# Reading a minibinder interface on glutaredoxin

A phenylalanine sits between the cysteines of glutaredoxin's Cys-Pro-Phe-Cys motif. With the neighboring proline, it offers a binder a nonpolar patch in a site otherwise rich in polar and charged side chains. Here we compare variants of a 94-residue minibinder aimed at that site. The structures are predictions, and every statement about binding is inferred from them rather than measured.

Target sequence: MANIEIYTKATCPFCHRAKALLNSKGVSFQELPIDGDAVKREEMIKRSGRTTVPQIFIDAQHIGGCDDLYALDARGGLDPLLS

Starting binder: GPEERERLLRVIARAVEREQGEPLSPVEARFFAEALLLGANRIARSLGLGSISEIDVDDPAFERAVRELYADTEPRQGRVAYAALREAILAAKQ

Backbone model:
């Protein structure tokens, strides 16, 4: 089972879009909300080099944001990481 | 009420589809719209207003509030959010 982590904010529609793709693959994931959590936000920035949500990690590999996850799936690269 | 909420959610979903140029599945549309409606209500509160229908979408304060709320999103995503929020507020005034 792949270890999937996603940093999110409640008002971010593209965070929900990324989760929808993961749910469609039948996998579970750990949501890491940064809402009102400066420590978690700094963690996301340090791990990803990005300041935006969502940020997705699969087995500690940084995948990127929502557009990156969808692009990876479109080229057939996501399913192999989830197995 | 619940009927007004559902109307606003549909308006938001249509605006998102228009802005990004592609359709949303029913599940995506619901989650997108609910997140954005939450955002609209937070903006109204940050402006000291009692409801989103009181927001003046042409006031620079609105644009600043949207920019602040969505500062942690990619620019394209922020533009989608801005367009959809504007439509929701205008719909709420009717």
């Amino acid at each position: 089972m792949a270890n999937i982590e996603i940093y999110t904010k409640a008002t971010c529609p593209f965070c929900h879009r990324a989760k929808a793709l993961l749910n469609s693959k039948g996998v579970s994931f750990q949501e890491l909300p940064i809402d009102g959590d400066a420590v978690k936000r700094e963690e996301m920035i340090k791990r990803s080099g990005r300041t935006t949500v969502p940020q997705i990690f699969i087995d500690a590999q940084h995948i990127g944001g929502c557009d990156d996850l969808y692009a990876l799936d479109a080229r057939g690269g996501l399913d192999p990481l989830l197995s | 009420g619940p009927e007004e909420r559902e109307r606003l959610l549909r308006v938001i979903a249509r605006a998102v589809e228009r802005e990004q140029g592609e359709p949303l599945s029913p599940v995506e549309a619901r989650f997108f719209a609910e997140a954005l409606l939450l955002g609209a209500n937070r903006i109204a509160r940050s402006l000291g207003l009692g409801s989103i229908s009181e927001i003046d979408v042409d006031d620079p304060a609105f644009e600043r509030a949207v920019r602040e709320l969505y500062a942690d999103t990619e620019p394209r995503q922020g533009r989608v959010a801005y367009a959809a929020l504007r439509e929701a507020i205008l719909a709420a005034k009717q």

Binder helix 2 lies along target A10, T11, P13, F14, H16 and R17. Helix 3 reaches target T11, the following loop meets target K9, R41, T52 and V53, and helix 4 faces target F14 and D67. Each mutant makes one change to the current lead, the best design so far, and is compared with it. Both chains have a Y70, so watch which is meant.

## Around target F14, P13 and A10

Q77H, in binder helix 4, comes out ahead of the starting design in the prediction. The glutamine rests against target F14. Histidine keeps that contact and adds a hydrogen bond to target D67, plausibly because a flat ring with polar nitrogens suits a spot between an aromatic group and a carboxylate. This mutant becomes the current lead.

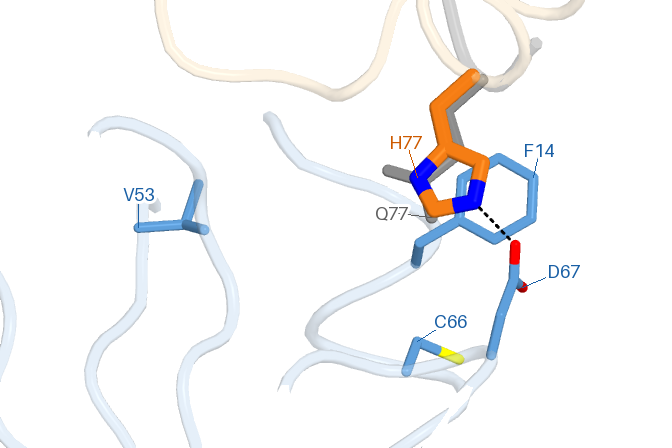
Q77H near target F14, V53, C66 and D67, with the old side chain gray, the new one orange and target residues blue. Each close-up shows one of several predicted models, with close polar atoms joined by dashes; the description keeps to bonds found in a majority of the models.

L38F, in helix 2, is predicted to bind worse. Leucine touches target A10 and T11, whereas phenylalanine reaches only T11. Nearby contacts shift too, with binder A35 and R42 leaving T11 as binder L69 arrives. The larger ring seems to fit this target loop less well, and L38 stays.

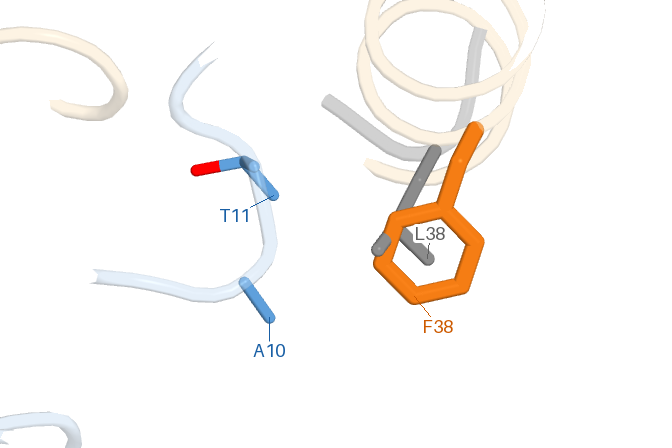
L38F beside target A10 and T11.

With L36S, also in helix 2, predicted affinity is far lower. Leucine sits against the ring of target P13, which serine hardly reaches. A short, polar side chain is probably a poor substitute for hydrocarbon on this nonpolar surface.

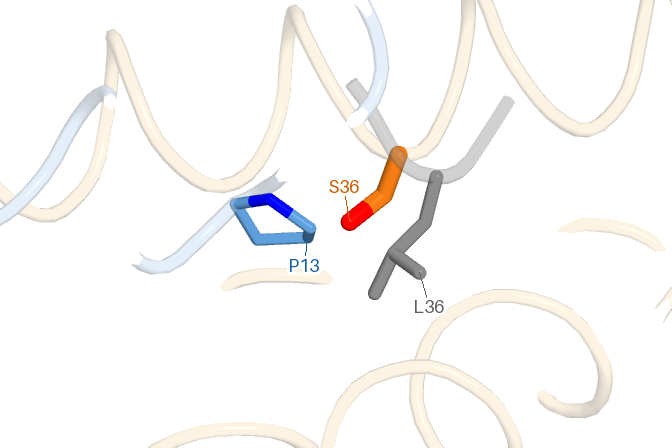
L36S with target P13.

H77R falls far behind in the prediction. Histidine engages target F14 and D67, but the arginine cannot be placed reliably in the model, so there are no new contacts from which to explain the loss.

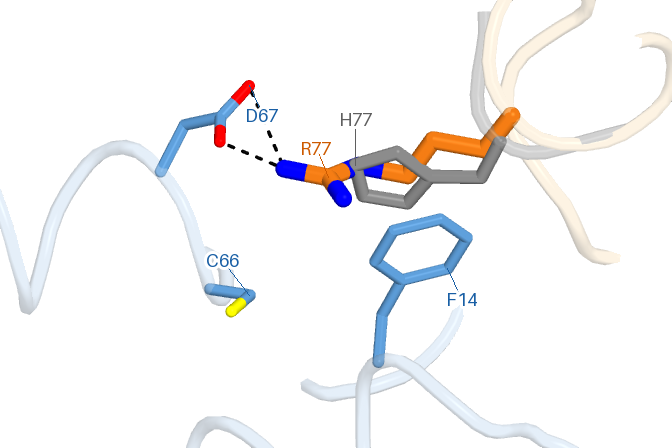
H77R near target F14, C66 and D67.

## The target's T11 loop and D67

Y70F, in binder helix 3, is expected to reduce affinity sharply. The tyrosine lies against target T11 and hydrogen-bonds to its backbone. Phenylalanine gives up both interactions and meets target P13 instead, while binder A35 also loses T11. Since only a hydroxyl is removed, that group likely holds the ring in place.

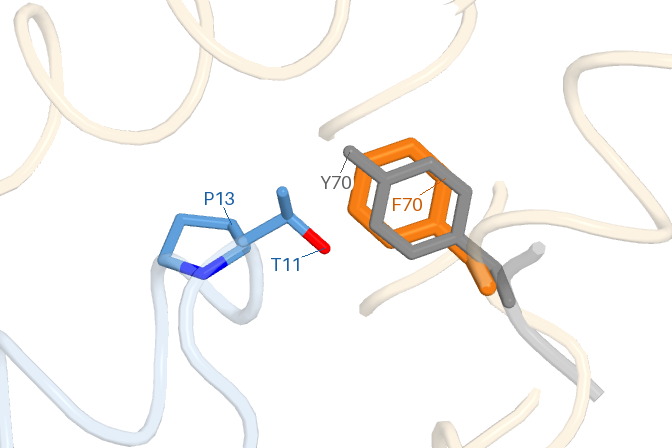
Binder Y70F with target T11 and P13.

Y70L is also predicted to bind far worse. Leucine has neither the ring nor the hydroxyl, and it keeps no stable contact with the target. Binder L69 now touches target T11 and the backbone of binder A71 bonds to target K9, but these apparently cannot replace the tyrosine's hold.

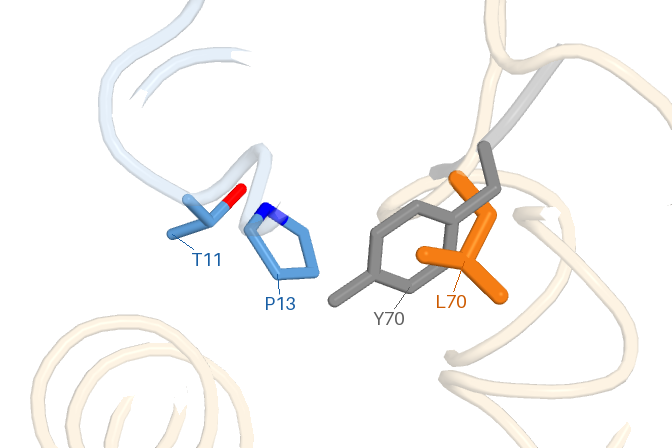
Binder Y70L with target T11 and P13.

Back in helix 2, L38Q comes out behind in the prediction. Like phenylalanine, glutamine keeps target T11 but loses target A10, and here the hydrogen bond from binder Y70 to T11 disappears as well. Together, these mutants suggest that leucine's size and nonpolar branch suit the small A10 and T11 side chains.

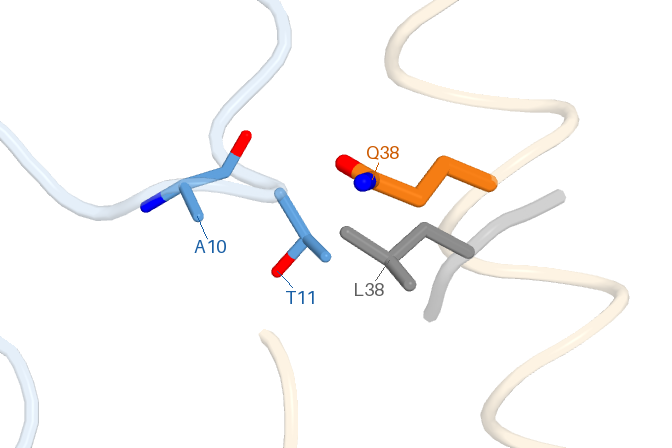
L38Q beside target A10 and T11.

Predicted affinity is lower for H77K in helix 4. Lysine still touches target F14 and replaces the hydrogen bond to target D67 with a salt bridge. However, binder V80 leaves F14, and binder E74 loses its hydrogen bond to target T52 and lies near the like-charged D67. These costs may outweigh the gains, which include a salt bridge from binder R42 to target D35. Pairing opposite charges does not guarantee an improvement.

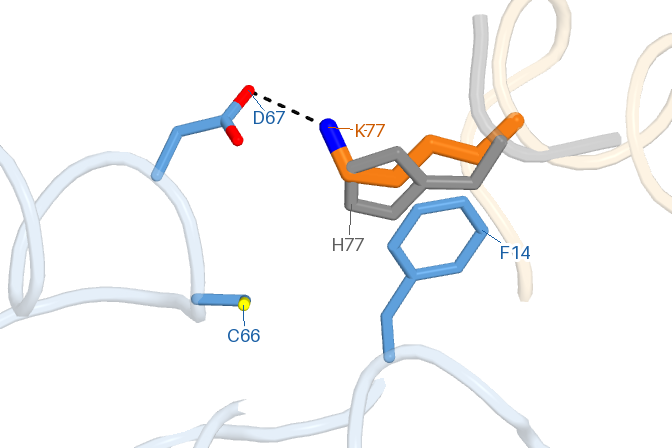
H77K near target F14, C66 and D67.

## The target helix from P13 to R17

A35H, in helix 2, is predicted to bind much worse. Alanine tucks against target T11 and P13, while histidine contacts target H16 instead. Binder L38 loses target A10 and T11, and binder Y70 loses its hydrogen bond. The added bulk probably props the helix away from the target loop.

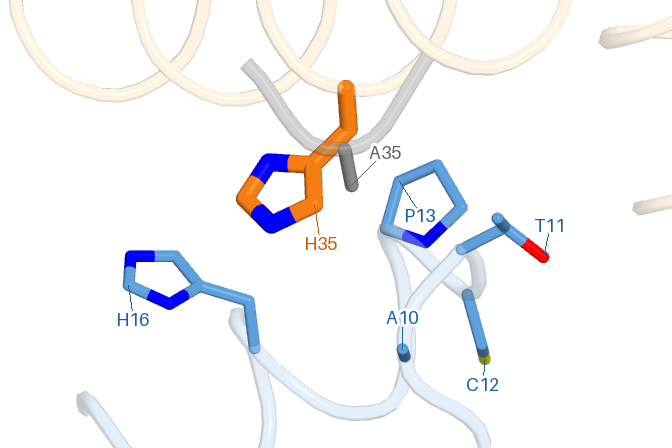
A35H among target A10, T11, C12, P13 and H16.

F31V, one helical turn earlier, comes out far ahead in the prediction. Valine retains the phenylalanine's contact with target H16. Binder E28 now nestles against target R17 and target Y70, and binder A35 trades target T11 for H16. The smaller side chain may let helix 2 settle more snugly. The current lead now carries Q77H/F31V.

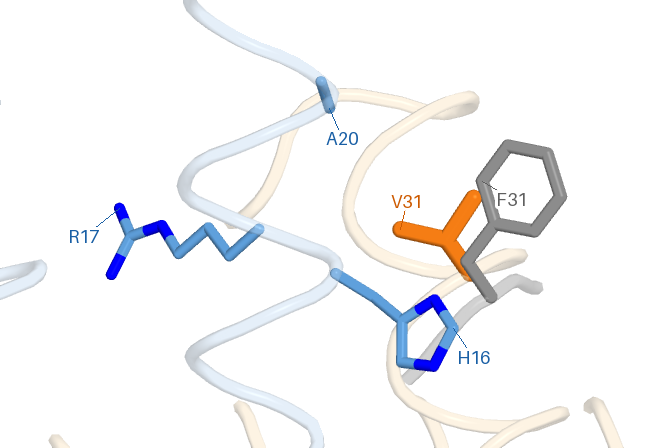
F31V with target H16, R17 and A20.

On this new lead, H77R again gives far lower predicted affinity. Where histidine meets target F14 and D67, arginine once more has no dependable modelled position. The structural cause remains open, and H77 is kept.

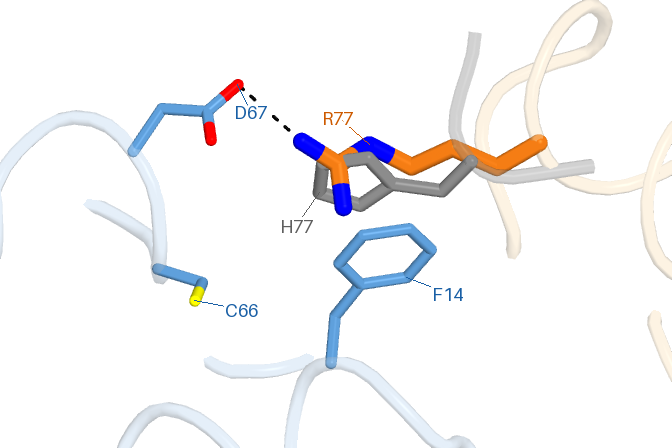
H77R in the V31 background, near target F14, C66 and D67.

A35Y is expected to reduce affinity greatly. Alanine in this lead touches target P13 and H16, and tyrosine keeps both while adding target T11. Yet binder E28 loses its close fit against target R17 and target Y70, and binder L38 loses target A10. As with histidine, a large residue here appears to make its own contacts at its neighbors' expense.

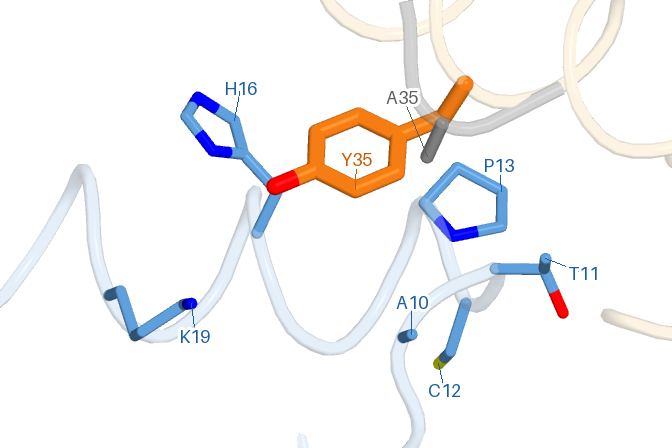
A35Y among target A10, T11, C12, P13, H16 and K19.

The charge reversal E28K, in helix 2, lands far behind in the prediction. Glutamate forms a salt bridge with target R17 and a hydrogen bond with target Y70. Lysine makes neither and lies against target A20 instead. The likely cause is the loss of these polar partners, perhaps compounded by repulsion from R17.

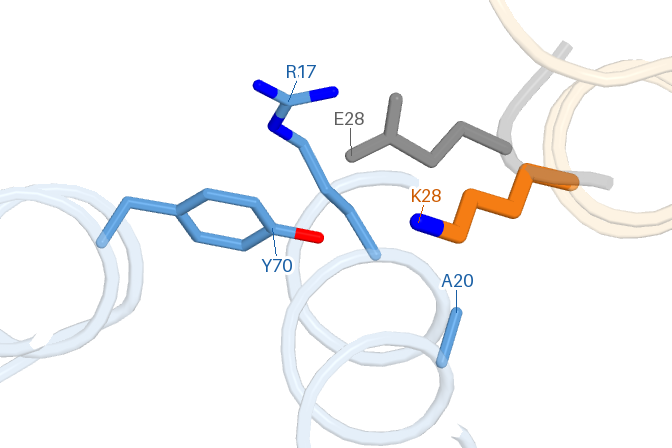
E28K with target R17, A20 and Y70.

## Binder helix 3 and the following loop

Binder Y70M is predicted to bind far worse. Methionine leaves target T11 for P13, and binder L38 loses target A10 and T11. New contacts from binder L69, A71 and T73 do not make up the difference. Phenylalanine, leucine and methionine all forfeit the tyrosine's hydrogen bond to the T11 backbone, which suggests that nonpolar bulk alone is insufficient.

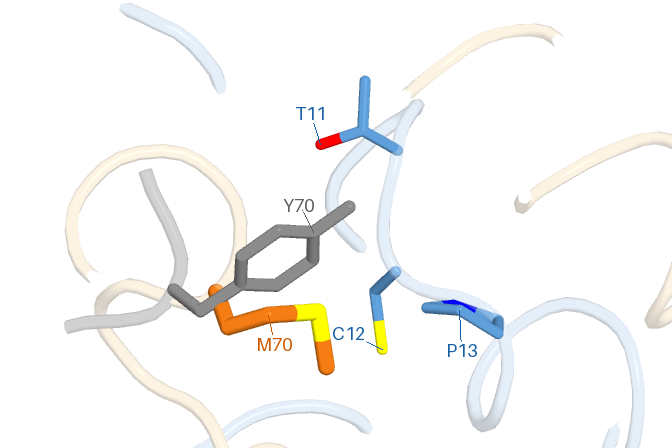
Binder Y70M with target T11, C12 and P13.

For T73R, in the loop, predicted affinity is much lower. Threonine only grazes target T52, and the arginine's placement is too uncertain to interpret. The contacts do not explain this result, but it warns that a lightly engaged position may still be sensitive to change.

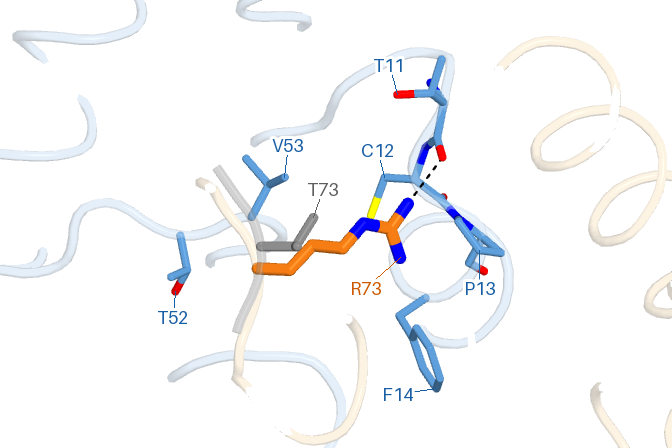
T73R among target T11, C12, P13, F14, T52 and V53.

## Between target F14 and R17

F32M, in helix 2, is expected to enhance affinity greatly. Methionine covers the same target residues as phenylalanine: P13, F14 and R17. Binder A35 regains target T11, while binder E74 loses its hydrogen bond to target T52 and sits near target D67. These shifts hardly account for so large a gain, though a flexible side chain may follow this surface better than a rigid ring. The current lead becomes Q77H/F31V/F32M.

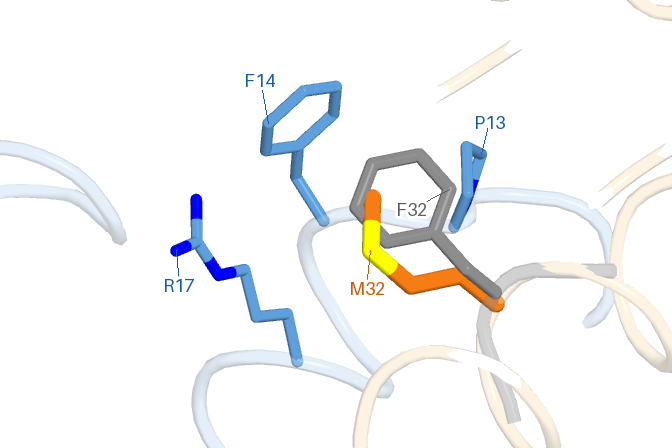
F32M against target P13, F14 and R17.

Q20Y, in helix 1, leaves predicted affinity about the same. Glutamine only brushes target F14 and R17, whereas tyrosine lies against both and hydrogen-bonds to target R17 and D67. The cost of stripping water from these polar groups may cancel the benefit of the new bonds. The lead keeps Q20.

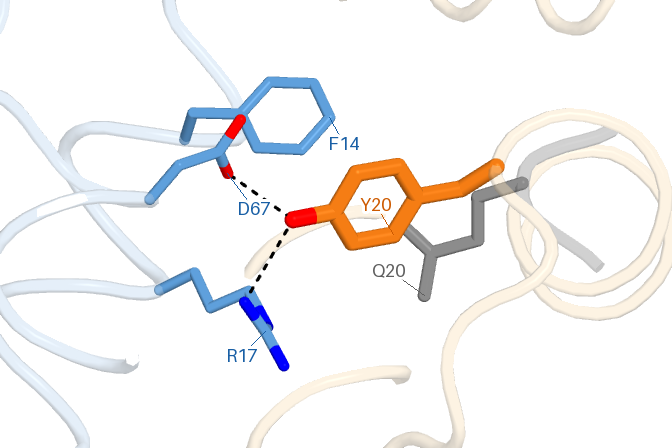
Q20Y with target F14, R17 and D67.

## The binder loop along target T52 and V53

D72Q comes out roughly level in the prediction. Aspartate forms salt bridges with target K9 and R41, which glutamine replaces with a hydrogen bond to K9. The backbone-to-backbone hydrogen bond with target V53 survives. The negative charge therefore seems dispensable, but with no gain the change is not carried forward.

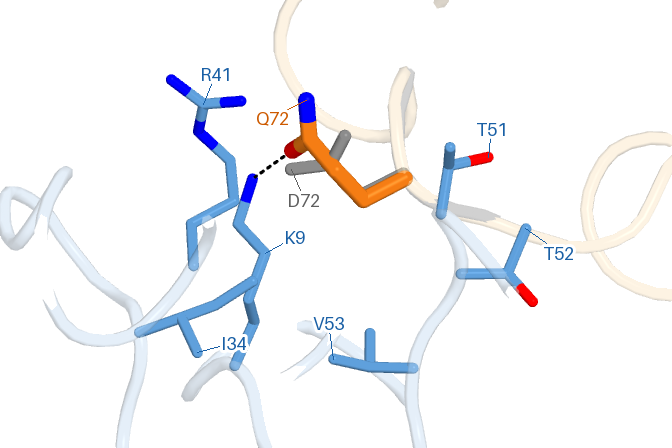
D72Q among target K9, I34, R41, T51, T52 and V53.

E74D is predicted to bind about as well as the current lead. Glutamate rests on target T52 but lies close to the negative charge of target D67. The shorter aspartate avoids D67 and nearly loses T52, so the two effects may offset each other. E74 stays.

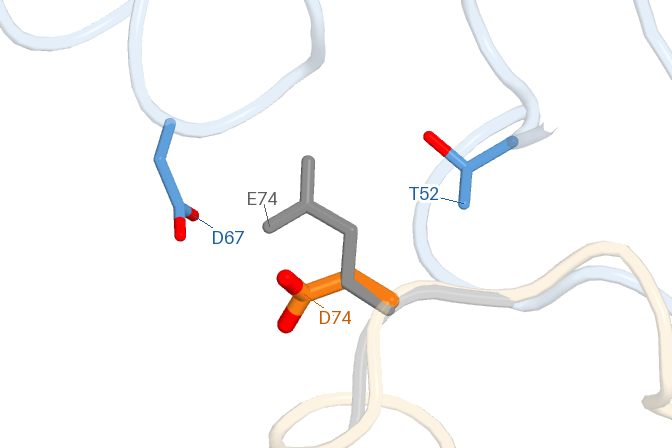
E74D with target T52 and D67.

## The whole interface

The best design of the series is Q77H/F31V/F32M. It is predicted to bind far better than the start, and its interface is modelled with confidence.

Final binder: GPEERERLLRVIARAVEREQGEPLSPVEARVMAEALLLGANRIARSLGLGSISEIDVDDPAFERAVRELYADTEPRHGRVAYAALREAILAAKQ

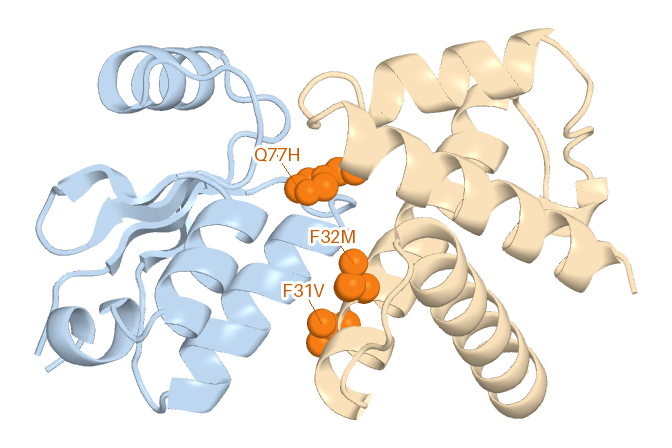
The final complex, with the target pale blue, the binder pale orange and the side chains changed by Q77H/F31V/F32M as orange spheres.

Along the target surface from A10 to R17, the predictions favor a helix with small to medium nonpolar side chains. Binder V31 meets target H16, and binder M32 spans target P13, F14 and R17. A small alanine fits at binder position 35, with leucine at 36 for target P13 and at 38 for target A10 and T11. Aromatic rings at 31, 32, 35 or 38 all fare worse, as do serine at 36 and glutamine at 38.

Around that helix, the predictions favor precisely placed polar groups: glutamate at binder position 28 for target R17 and target Y70, tyrosine at binder position 70 for the backbone of target T11, and histidine at 77 for target F14 and D67. Binder positions 20, 72 and 74 tolerate the changes tried, while lysine at 28, arginine at 73 and either one at 77 are best avoided. Above all, the predictions favor side chains that fit without dislodging their neighbors, since extra contacts alone do not reliably raise predicted affinity.